# Fitting a nanobody to a CheW-like domain

This site on the CheW-like domain-containing protein of Sandaracinus amylolyticus posed a mixed chemical problem. A binder had to cover an aliphatic patch and an exposed tryptophan while accommodating the charges and backbone polar groups around them. Every structure and outcome here was computed rather than measured, and remains an unverified prediction.

Target: MSRVVLLSHDGVRCALPASQVVRASGSGSDDERPVALFRREPDASVRDVRSLWVRTGAGERRVDCAEARFDWLSEERLFALPDLLRDAMALPHVVGVAEMDDVGLVWLVDLDLFSGSSAR

Starting nanobody: QVQLVESGGGLVQAGGSLRLSCAASGFTSSDYNMYWYRQAPGKEREWVAAINYNDGDTRYADSVKGRFTISRDNAKNTVYLQMNSLKPEDTAVYYCNVKEYKSFGTKNNYWGQGTQVTVSA

In silico complex, binder last:
């Protein structure tokens, strides 16, 4: 089982490898725009009040989120994206889904595959 | 080269305690976890405990929760398994294991030689 950070980003529950999370901070300030991990329209009811600084394939970036915590992820609960779906999403950093107890479905995000083209 | 050396196994009466050690060397990444597994005769190897090397958080199999404690000494690059309230069903070869991850998949998987633990009734 791997070590992950579970978070809610733009109302989407996802997991990052813990090794890709550099530090956390409160919301509200930095010199760089936050990145968007998913192609979604902003939703005013979503309150991403925390910031995580993450190591990506495009350098260190800020991800705004809610409800970030460490957890353990069992490999037998992971499902890769079918090639057809992965190609249709065009989000190379979204690599699969997992079902986690008490959480439900979680998108698996590998930030080493983040190119920066998804930035808002 | 990665090397894992277990020690501390032996014969103990039920209700007794043992402390296993695993000295690790040769890692080139800070993104790894250390584990204890065990294998009883005629059974498959089963997971016992995990510790994240960087944040020190732990997880246990249900069969050992409250009895076993995994811990680390970063200065010695060593992981311990304190085994209390031992039962005959804990009799197994105990293996130190290190997994290096890339994303959510195991990149490298290293095993020690194992140490025998025998718990007599």
């Amino acid at each position: 089982m791997s070590r992950v950070v579970l978070l809610s980003h733009d109302g989407v529950r996802c997991a990052l490898p813990a090794s890709q999370v550099v530090r956390a901070s409160g919301s509200g300030s930095d010199d760089e725009r936050p990145v968007a991990l998913f192609r979604r329209e902003p939703d005013a009811s979503v309150r991403d009040v925390r910031s995580l600084w993450v190591r990506t394939g495009a350098g260190e970036r800020r991800v705004d989120c809610a409800e970030a915590r460490f957890d353990w992820l069992s490999e037998e609960r992971l499902f890769a994206l079918p090639d057809l779906l992965r190609d249709a999403m065009a989000l190379p950093h979204v690599v699969g889904v997992a079902e986690m107890d008490d959480v439900g479905l979680v998108w698996l995000v590998d930030l080493d595959l983040f190119s920066g083209s998804s930035a808002r | 080269q990665v090397q894992l050396v277990e020690s501390g196994g032996g014969l103990v009466q039920a209700g007794g305690s043992l402390r296993l050690s695993c000295a690790a060397s040769g890692f080139t990444s800070s993104d790894y976890n250390m584990y204890w597994y065990r294998q009883a005769p005629g059974k498959e190897r089963e997971w016992v405990a995990a510790i994240n090397y960087n944040d020190g958080d732990t997880r246990y199999a249900d069969s050992v929760k409250g009895r076993f404690t995994i811990s680390r000494d970063n200065a010695k690059n060593t992981v311990y398994l304190q085994m209390n309230s031992l039962k005959p069903e804990d009799t197994a070869v105990y293996y130190c294991n290190v997994k290096e991850y890339k994303s959510f998949g195991t990149k490298n998987n290293y095993w020690g030689q194992g140490t025998q633990v025998t718990v007599s009734a």

Numbering is sequential along each chain, not by an antibody scheme.

In the starting model, the binder's CDR3 set Phe104 against target Val4, Ala15, Leu16, Pro17, Leu73, Val95, Leu108 and Val109. Binder Tyr35, Trp47 and Tyr101 held the target's N-terminus, while Asn33 and CDR2 gathered around target Trp72, with CDR2 also engaging Arg3. Each variant was built on the best design so far, the incumbent, and all substitutions were in the binder.

## Asn52→Tyr + Asp57→Glu + Arg59→Ile

Asn52→Tyr + Asp57→Glu + Arg59→Ile was predicted to bind far more loosely than the start. All three original CDR2 residues touched target Trp72, and Asp57 also formed a salt bridge with target Arg3. No reliable pose emerged; glutamate kept the charge, so altered shape and reach were plausible causes.

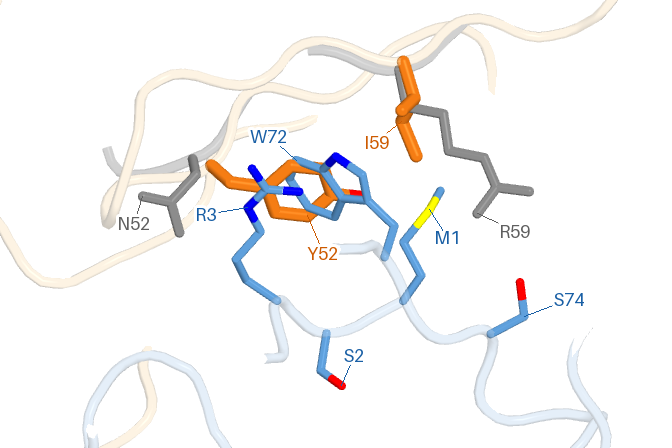
Asn52→Tyr and Arg59→Ile overlaid on the earlier pose near target Arg3 and Trp72, with old side chains gray, new ones orange and target residues blue. These views use one predicted model apiece and draw its polar contacts as dashes; only those that persist from model to model count as bonds in the text.

## Asn33→Asp + Tyr53→Trp + Asn54→Leu

In short, Asn33→Asp + Tyr53→Trp + Asn54→Leu modelled much worse. CDR1's Asn33 had rested on target Trp72, whereas the two CDR2 positions had no steady contacts. A charge beside the indole may have been costly, but the complex was too uncertain to tell.

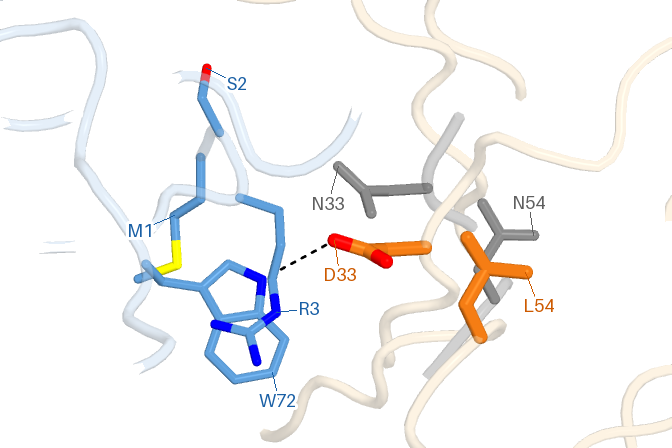
Asn33→Asp and Asn54→Leu, with target Met1, Arg3 and Trp72.

## Asp31→Gly + Ile51→Tyr + Tyr101→Arg

Think of Asp31→Gly + Ile51→Tyr + Tyr101→Arg as a large predicted downgrade. Asp31 in CDR1 had hydrogen-bonded to target Ser19, and Tyr101 to target Glu75 and the Met1 backbone; Ile51 only grazed target Trp72. Arginine probably could not mimic tyrosine's ring and hydroxyl, though no dependable structure showed this.

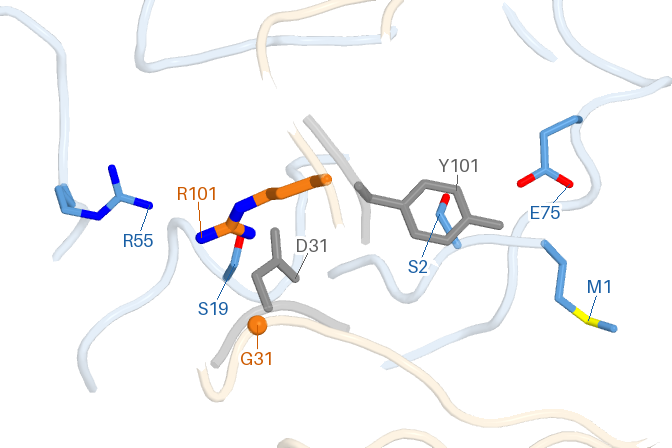
Tyr101→Arg and Asp31→Gly overlaid on the earlier pose, with target Met1, Ser19 and Glu75.

## Asn33→Tyr + Ser103→Met + Phe104→Val

Binding was expected to be far weaker with Asn33→Tyr + Ser103→Met + Phe104→Val. The variant could not be placed reliably. Valine would cover less of the aliphatic patch, methionine lacked the hydroxyl of Ser103, which had hydrogen-bonded to target Asp110, and tyrosine added bulk beside target Trp72.

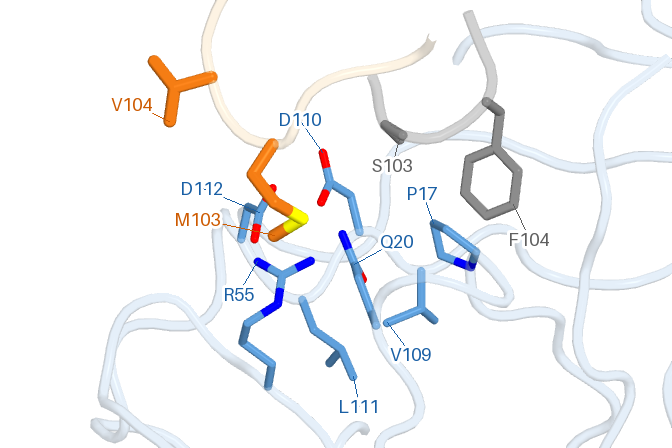
Phe104→Val and Ser103→Met overlaid on the earlier pose, with target Pro17, Val109 and Asp110.

## Ser30→Asp + Ser103→Gly

In a word, the prediction for Ser30→Asp + Ser103→Gly was better, and it became the incumbent. Position 30 in CDR1 made no steady contact before or after. Gly103 gave up the hydrogen bond to target Asp110 and only brushed that residue, Pro17 and Gln20, while binder Phe104 gained packing against Asp110. Glycine may have let the ring settle closer, although neither substitution was tested alone.

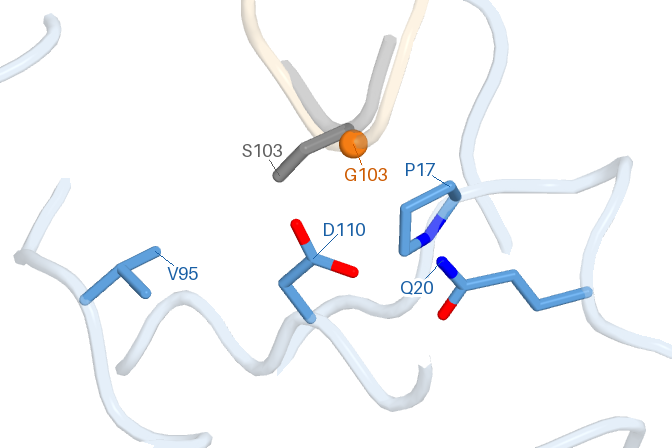
Ser103→Gly, with target Pro17, Gln20 and Asp110.

## Arg59→Tyr + Gly103→Lys

Arg59→Tyr + Gly103→Lys was a steep downgrade in computed binding. Arg59 had lain against target Met1 and Trp72, where a rigid ring might fit poorly, and lysine may have crowded the CDR3 contact. Without a trustworthy pose, both remained guesses.

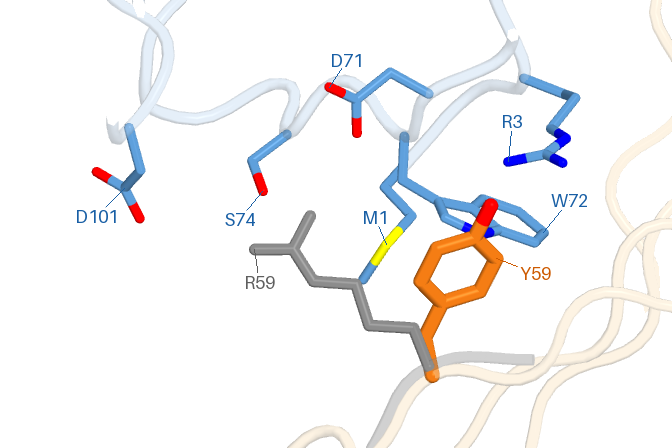
Arg59→Tyr overlaid on the earlier pose near target Met1 and Trp72.

## Tyr101→Phe + Gly103→Met

Tyr101→Phe + Gly103→Met was modelled as much looser than the incumbent. Phenylalanine kept the ring but dropped the hydroxyl, probably sacrificing hydrogen bonding around target Met1 and Glu75. Methionine also added bulk near target Pro17, and the uncertain geometry could not separate these effects.

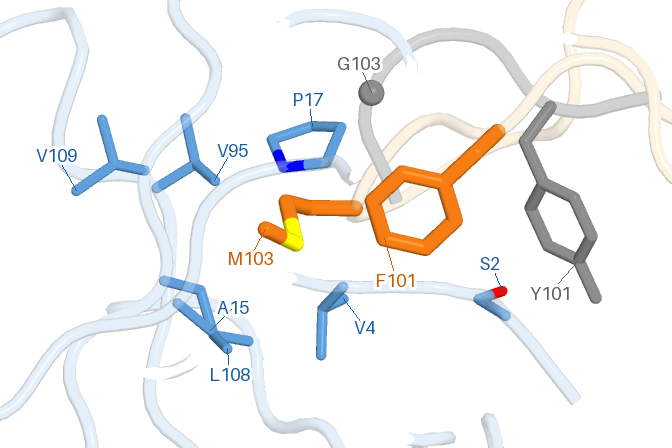
Tyr101→Phe and Gly103→Met, with target Ser2, Val4 and Pro17.

## Asp31→Ser + Gly103→Pro

My summary of the prediction for Asp31→Ser + Gly103→Pro would be far worse. Asp31 had leaned on target Ser19, and Gly103 had skimmed target Pro17, Gln20 and Asp110. No convincing complex formed, perhaps because proline restricted the backbone just ahead of binder Phe104.

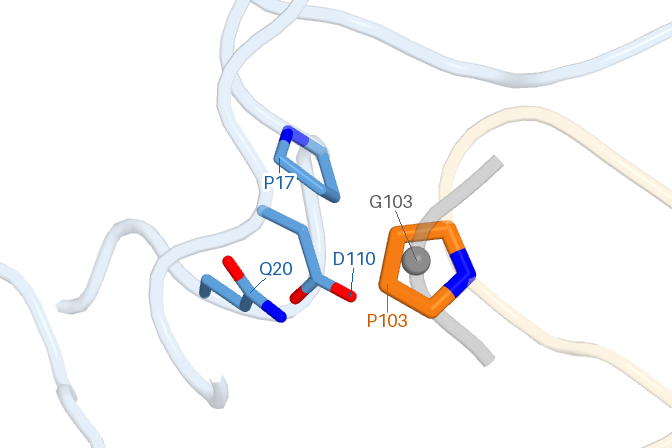
Gly103→Pro, with target Pro17, Gln20 and Asp110.

## Ser29→Leu + Asn54→Arg + Glu100→Arg

Ser29→Leu + Asn54→Arg + Glu100→Arg amounted to a major predicted setback. None of the original residues, one from each CDR, touched the target steadily, and the variant had no dependable pose. The contacts did not explain this result.

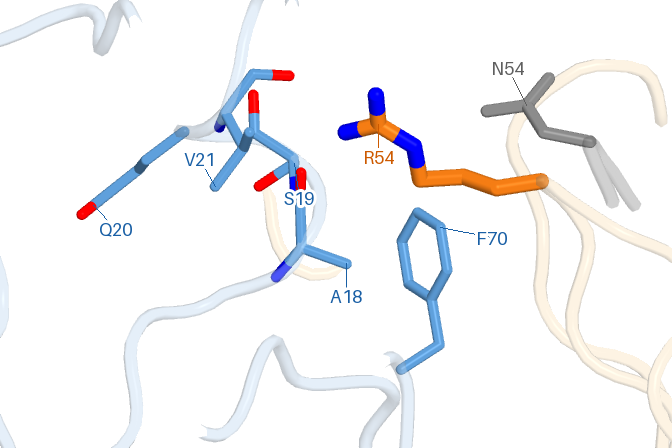
Asn54→Arg overlaid on the earlier pose near target Ala18, Ser19 and Phe70.

## Asn52→Phe + Tyr101→Ile + Gly103→Asp

Predicted binding fell sharply with Asn52→Phe + Tyr101→Ile + Gly103→Asp. Although the placement was unresolved, each change carried a risk: bulk against target Arg3 and Trp72, loss of the phenol at target Met1 and Glu75, and a like charge near target Asp110.

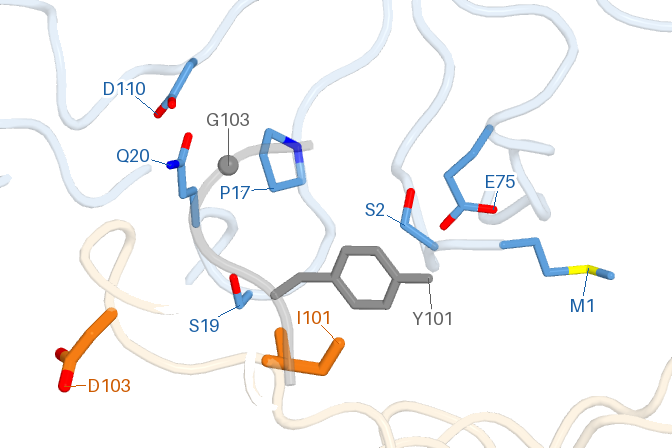
Tyr101→Ile and Gly103→Asp overlaid on the earlier pose, with target Met1, Glu75 and Asp110.

## Asp31→Ser + Tyr101→Gly + Phe104→Leu

Put briefly, Asp31→Ser + Tyr101→Gly + Phe104→Leu was computed to be much worse. Besides altering the contact with target Ser19, it removed the CDR3 rings that covered the target's N-terminus and aliphatic patch. Lost packing could explain why no clear binding mode appeared.

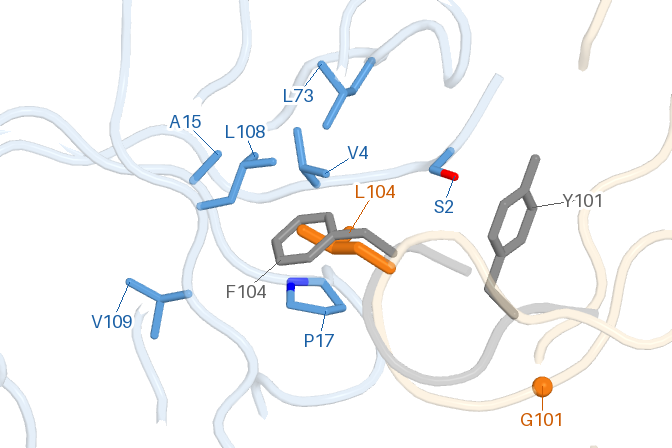
Phe104→Leu and Tyr101→Gly, with target Ser2, Val4, Leu73 and Leu108.

## Ala50→Ser + Asp55→Asn

Think of Ala50→Ser + Asp55→Asn as a severe downgrade in expected binding. These small CDR2 changes put a hydroxyl where a methyl had met target Trp72 and neutralized a salt-bridge partner of target Arg3. Either could have mattered, as the pose was uncertain.

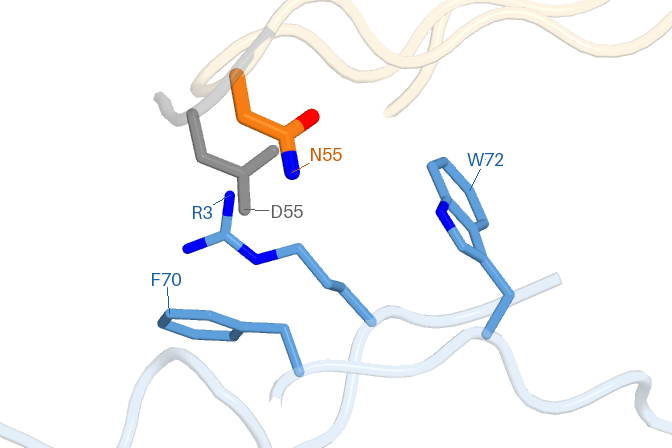
Asp55→Asn, with target Arg3, Phe70 and Trp72.

## Tyr35→Trp + Asn52→Gly + Asp55→Phe

Tyr35→Trp + Asn52→Gly + Asp55→Phe was predicted to hold far less tightly. It replaced CDR1's hydrogen-bond partner for the target Met1 backbone, deleted a side chain lying against target Arg3 and Trp72, and again removed Asp55's charge. No credible pose remained, possibly reflecting those combined losses.

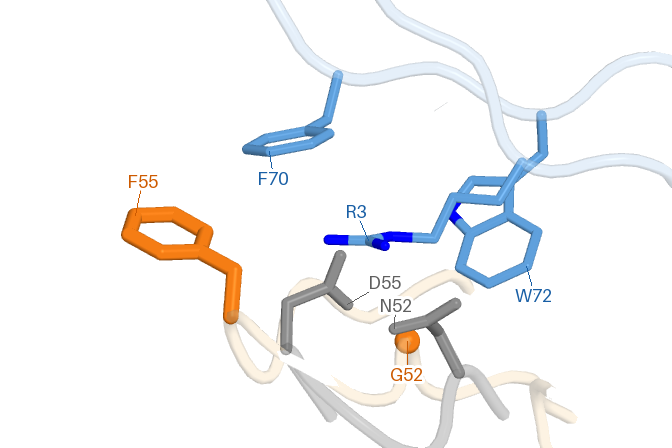
Asp55→Phe and Asn52→Gly, with target Arg3, Phe70 and Trp72.

## Tyr53→Trp + Asn54→Arg + Thr106→Val

My word for Tyr53→Trp + Asn54→Arg + Thr106→Val, as modelled, would be better, and all three were carried forward. None of these positions had made steady contact. Now Arg54 grazed target Ala18 and Ser19, and CDR3's Val106 brushed target Glu75, while Trp53 remained unengaged. Such light touches hardly explained the gain. Both Trp53 and Arg54 had appeared in losing variants, so a poor combination did not condemn each member.

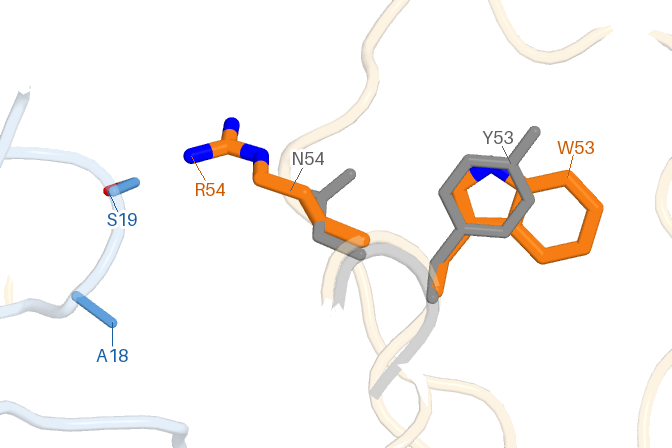
Asn54→Arg and Tyr53→Trp, with target Ala18 and Ser19.

## Asp31→Glu + Asn33→Tyr + Tyr35→Trp

Asp31→Glu + Asn33→Tyr + Tyr35→Trp was a large step down in predicted binding. Glu31 and Trp35 touched target Ser19 and Met1, respectively, but lost their predecessors' hydrogen bonds. Tyr33 reached target Arg3 as well as Trp72, and binder Asp57 regained a hydrogen bond to Trp72. The additions apparently did not compensate for disturbing CDR1's polar fit.

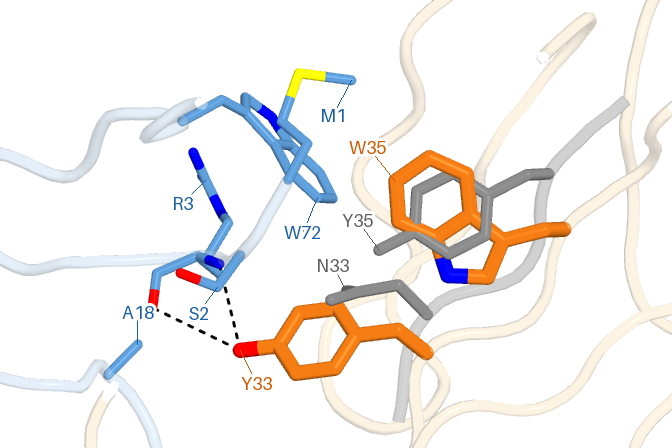
Asn33→Tyr and Tyr35→Trp, with target Met1, Arg3 and Trp72.

## Asp31→Leu + Tyr35→Leu + Gly103→Val

Asp31→Leu + Tyr35→Leu + Gly103→Val came out far looser in the prediction. Leucine side chains could not hydrogen-bond to target Ser19 or Met1, and branched valine may have crowded target Pro17 and Asp110. No reliable structure was available to check this.

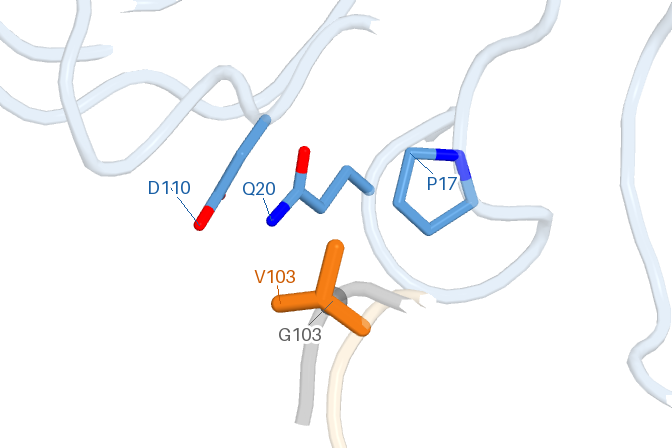
Gly103→Val, with target Pro17, Gln20 and Asp110.

## Asp57→Ala + Glu100→Arg + Lys102→Arg

In a word, Asp57→Ala + Glu100→Arg + Lys102→Arg was predicted to be better, and it became the incumbent. Yet Ala57 surrendered a salt bridge to target Arg3, merely skimming it and Trp72. In CDR3, Arg102 lost the bridge that Lys102 had made with target Asp112, and position 100 still had no steady partner. Binder Asp31 also stopped packing against target Ser19. The contacts did not explain the improvement; a lower desolvation cost at position 57 was one possibility.

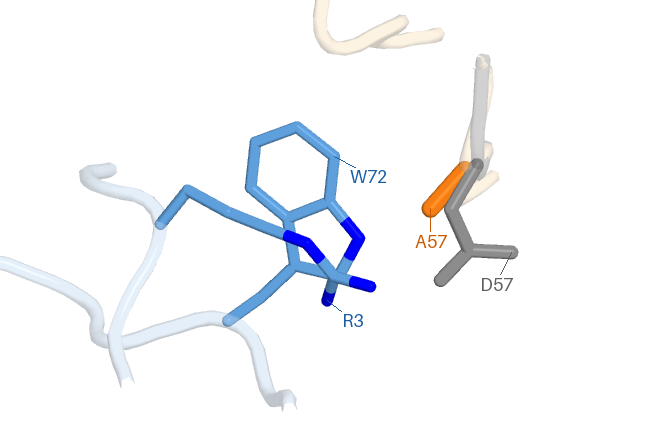
Asp57→Ala, with target Arg3 and Trp72.

## The resulting design

The best design combined Ser30→Asp + Tyr53→Trp + Asn54→Arg + Asp57→Ala + Glu100→Arg + Lys102→Arg + Ser103→Gly + Thr106→Val. It was predicted to be far better than the start, with a confidently modelled interface.

Final sequence: QVQLVESGGGLVQAGGSLRLSCAASGFTSDDYNMYWYRQAPGKEREWVAAINWRDGATRYADSVKGRFTISRDNAKNTVYLQMNSLKPEDTAVYYCNVKRYRGFGVKNNYWGQGTQVTVSA

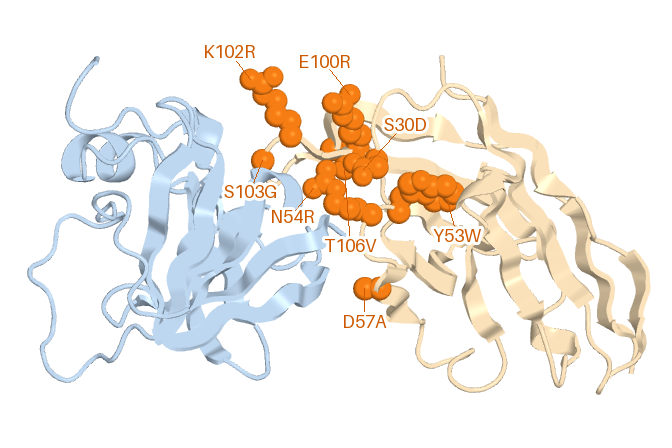
The whole final complex, with the target pale blue, the binder pale orange and side chains that differ from the start as orange spheres.

## What this target wants

The predictions favored a large hydrophobic ring, binder Phe104, on the target's aliphatic patch, preceded by glycine at 103. At the target's N-terminus they favored binder Tyr35 and Tyr101, whose phenols suit hydrogen bonding, supported by packing from Trp47 and Arg59. Around target Trp72 they favored compact binder residues, Asn33, Ala50 and Asn52, with acidic Asp55 paired to target Arg3. The salt bridges from binder positions 57 and 102 were dispensable, at least in combination with Arg100.

Because substitutions always came in groups, these preferences remained inferences. The predictions argued against shrinking Phe104, replacing either interface tyrosine, putting anything larger than serine at 103, neutralizing Asp55, or adding aromatic bulk at binder positions 33 and 52.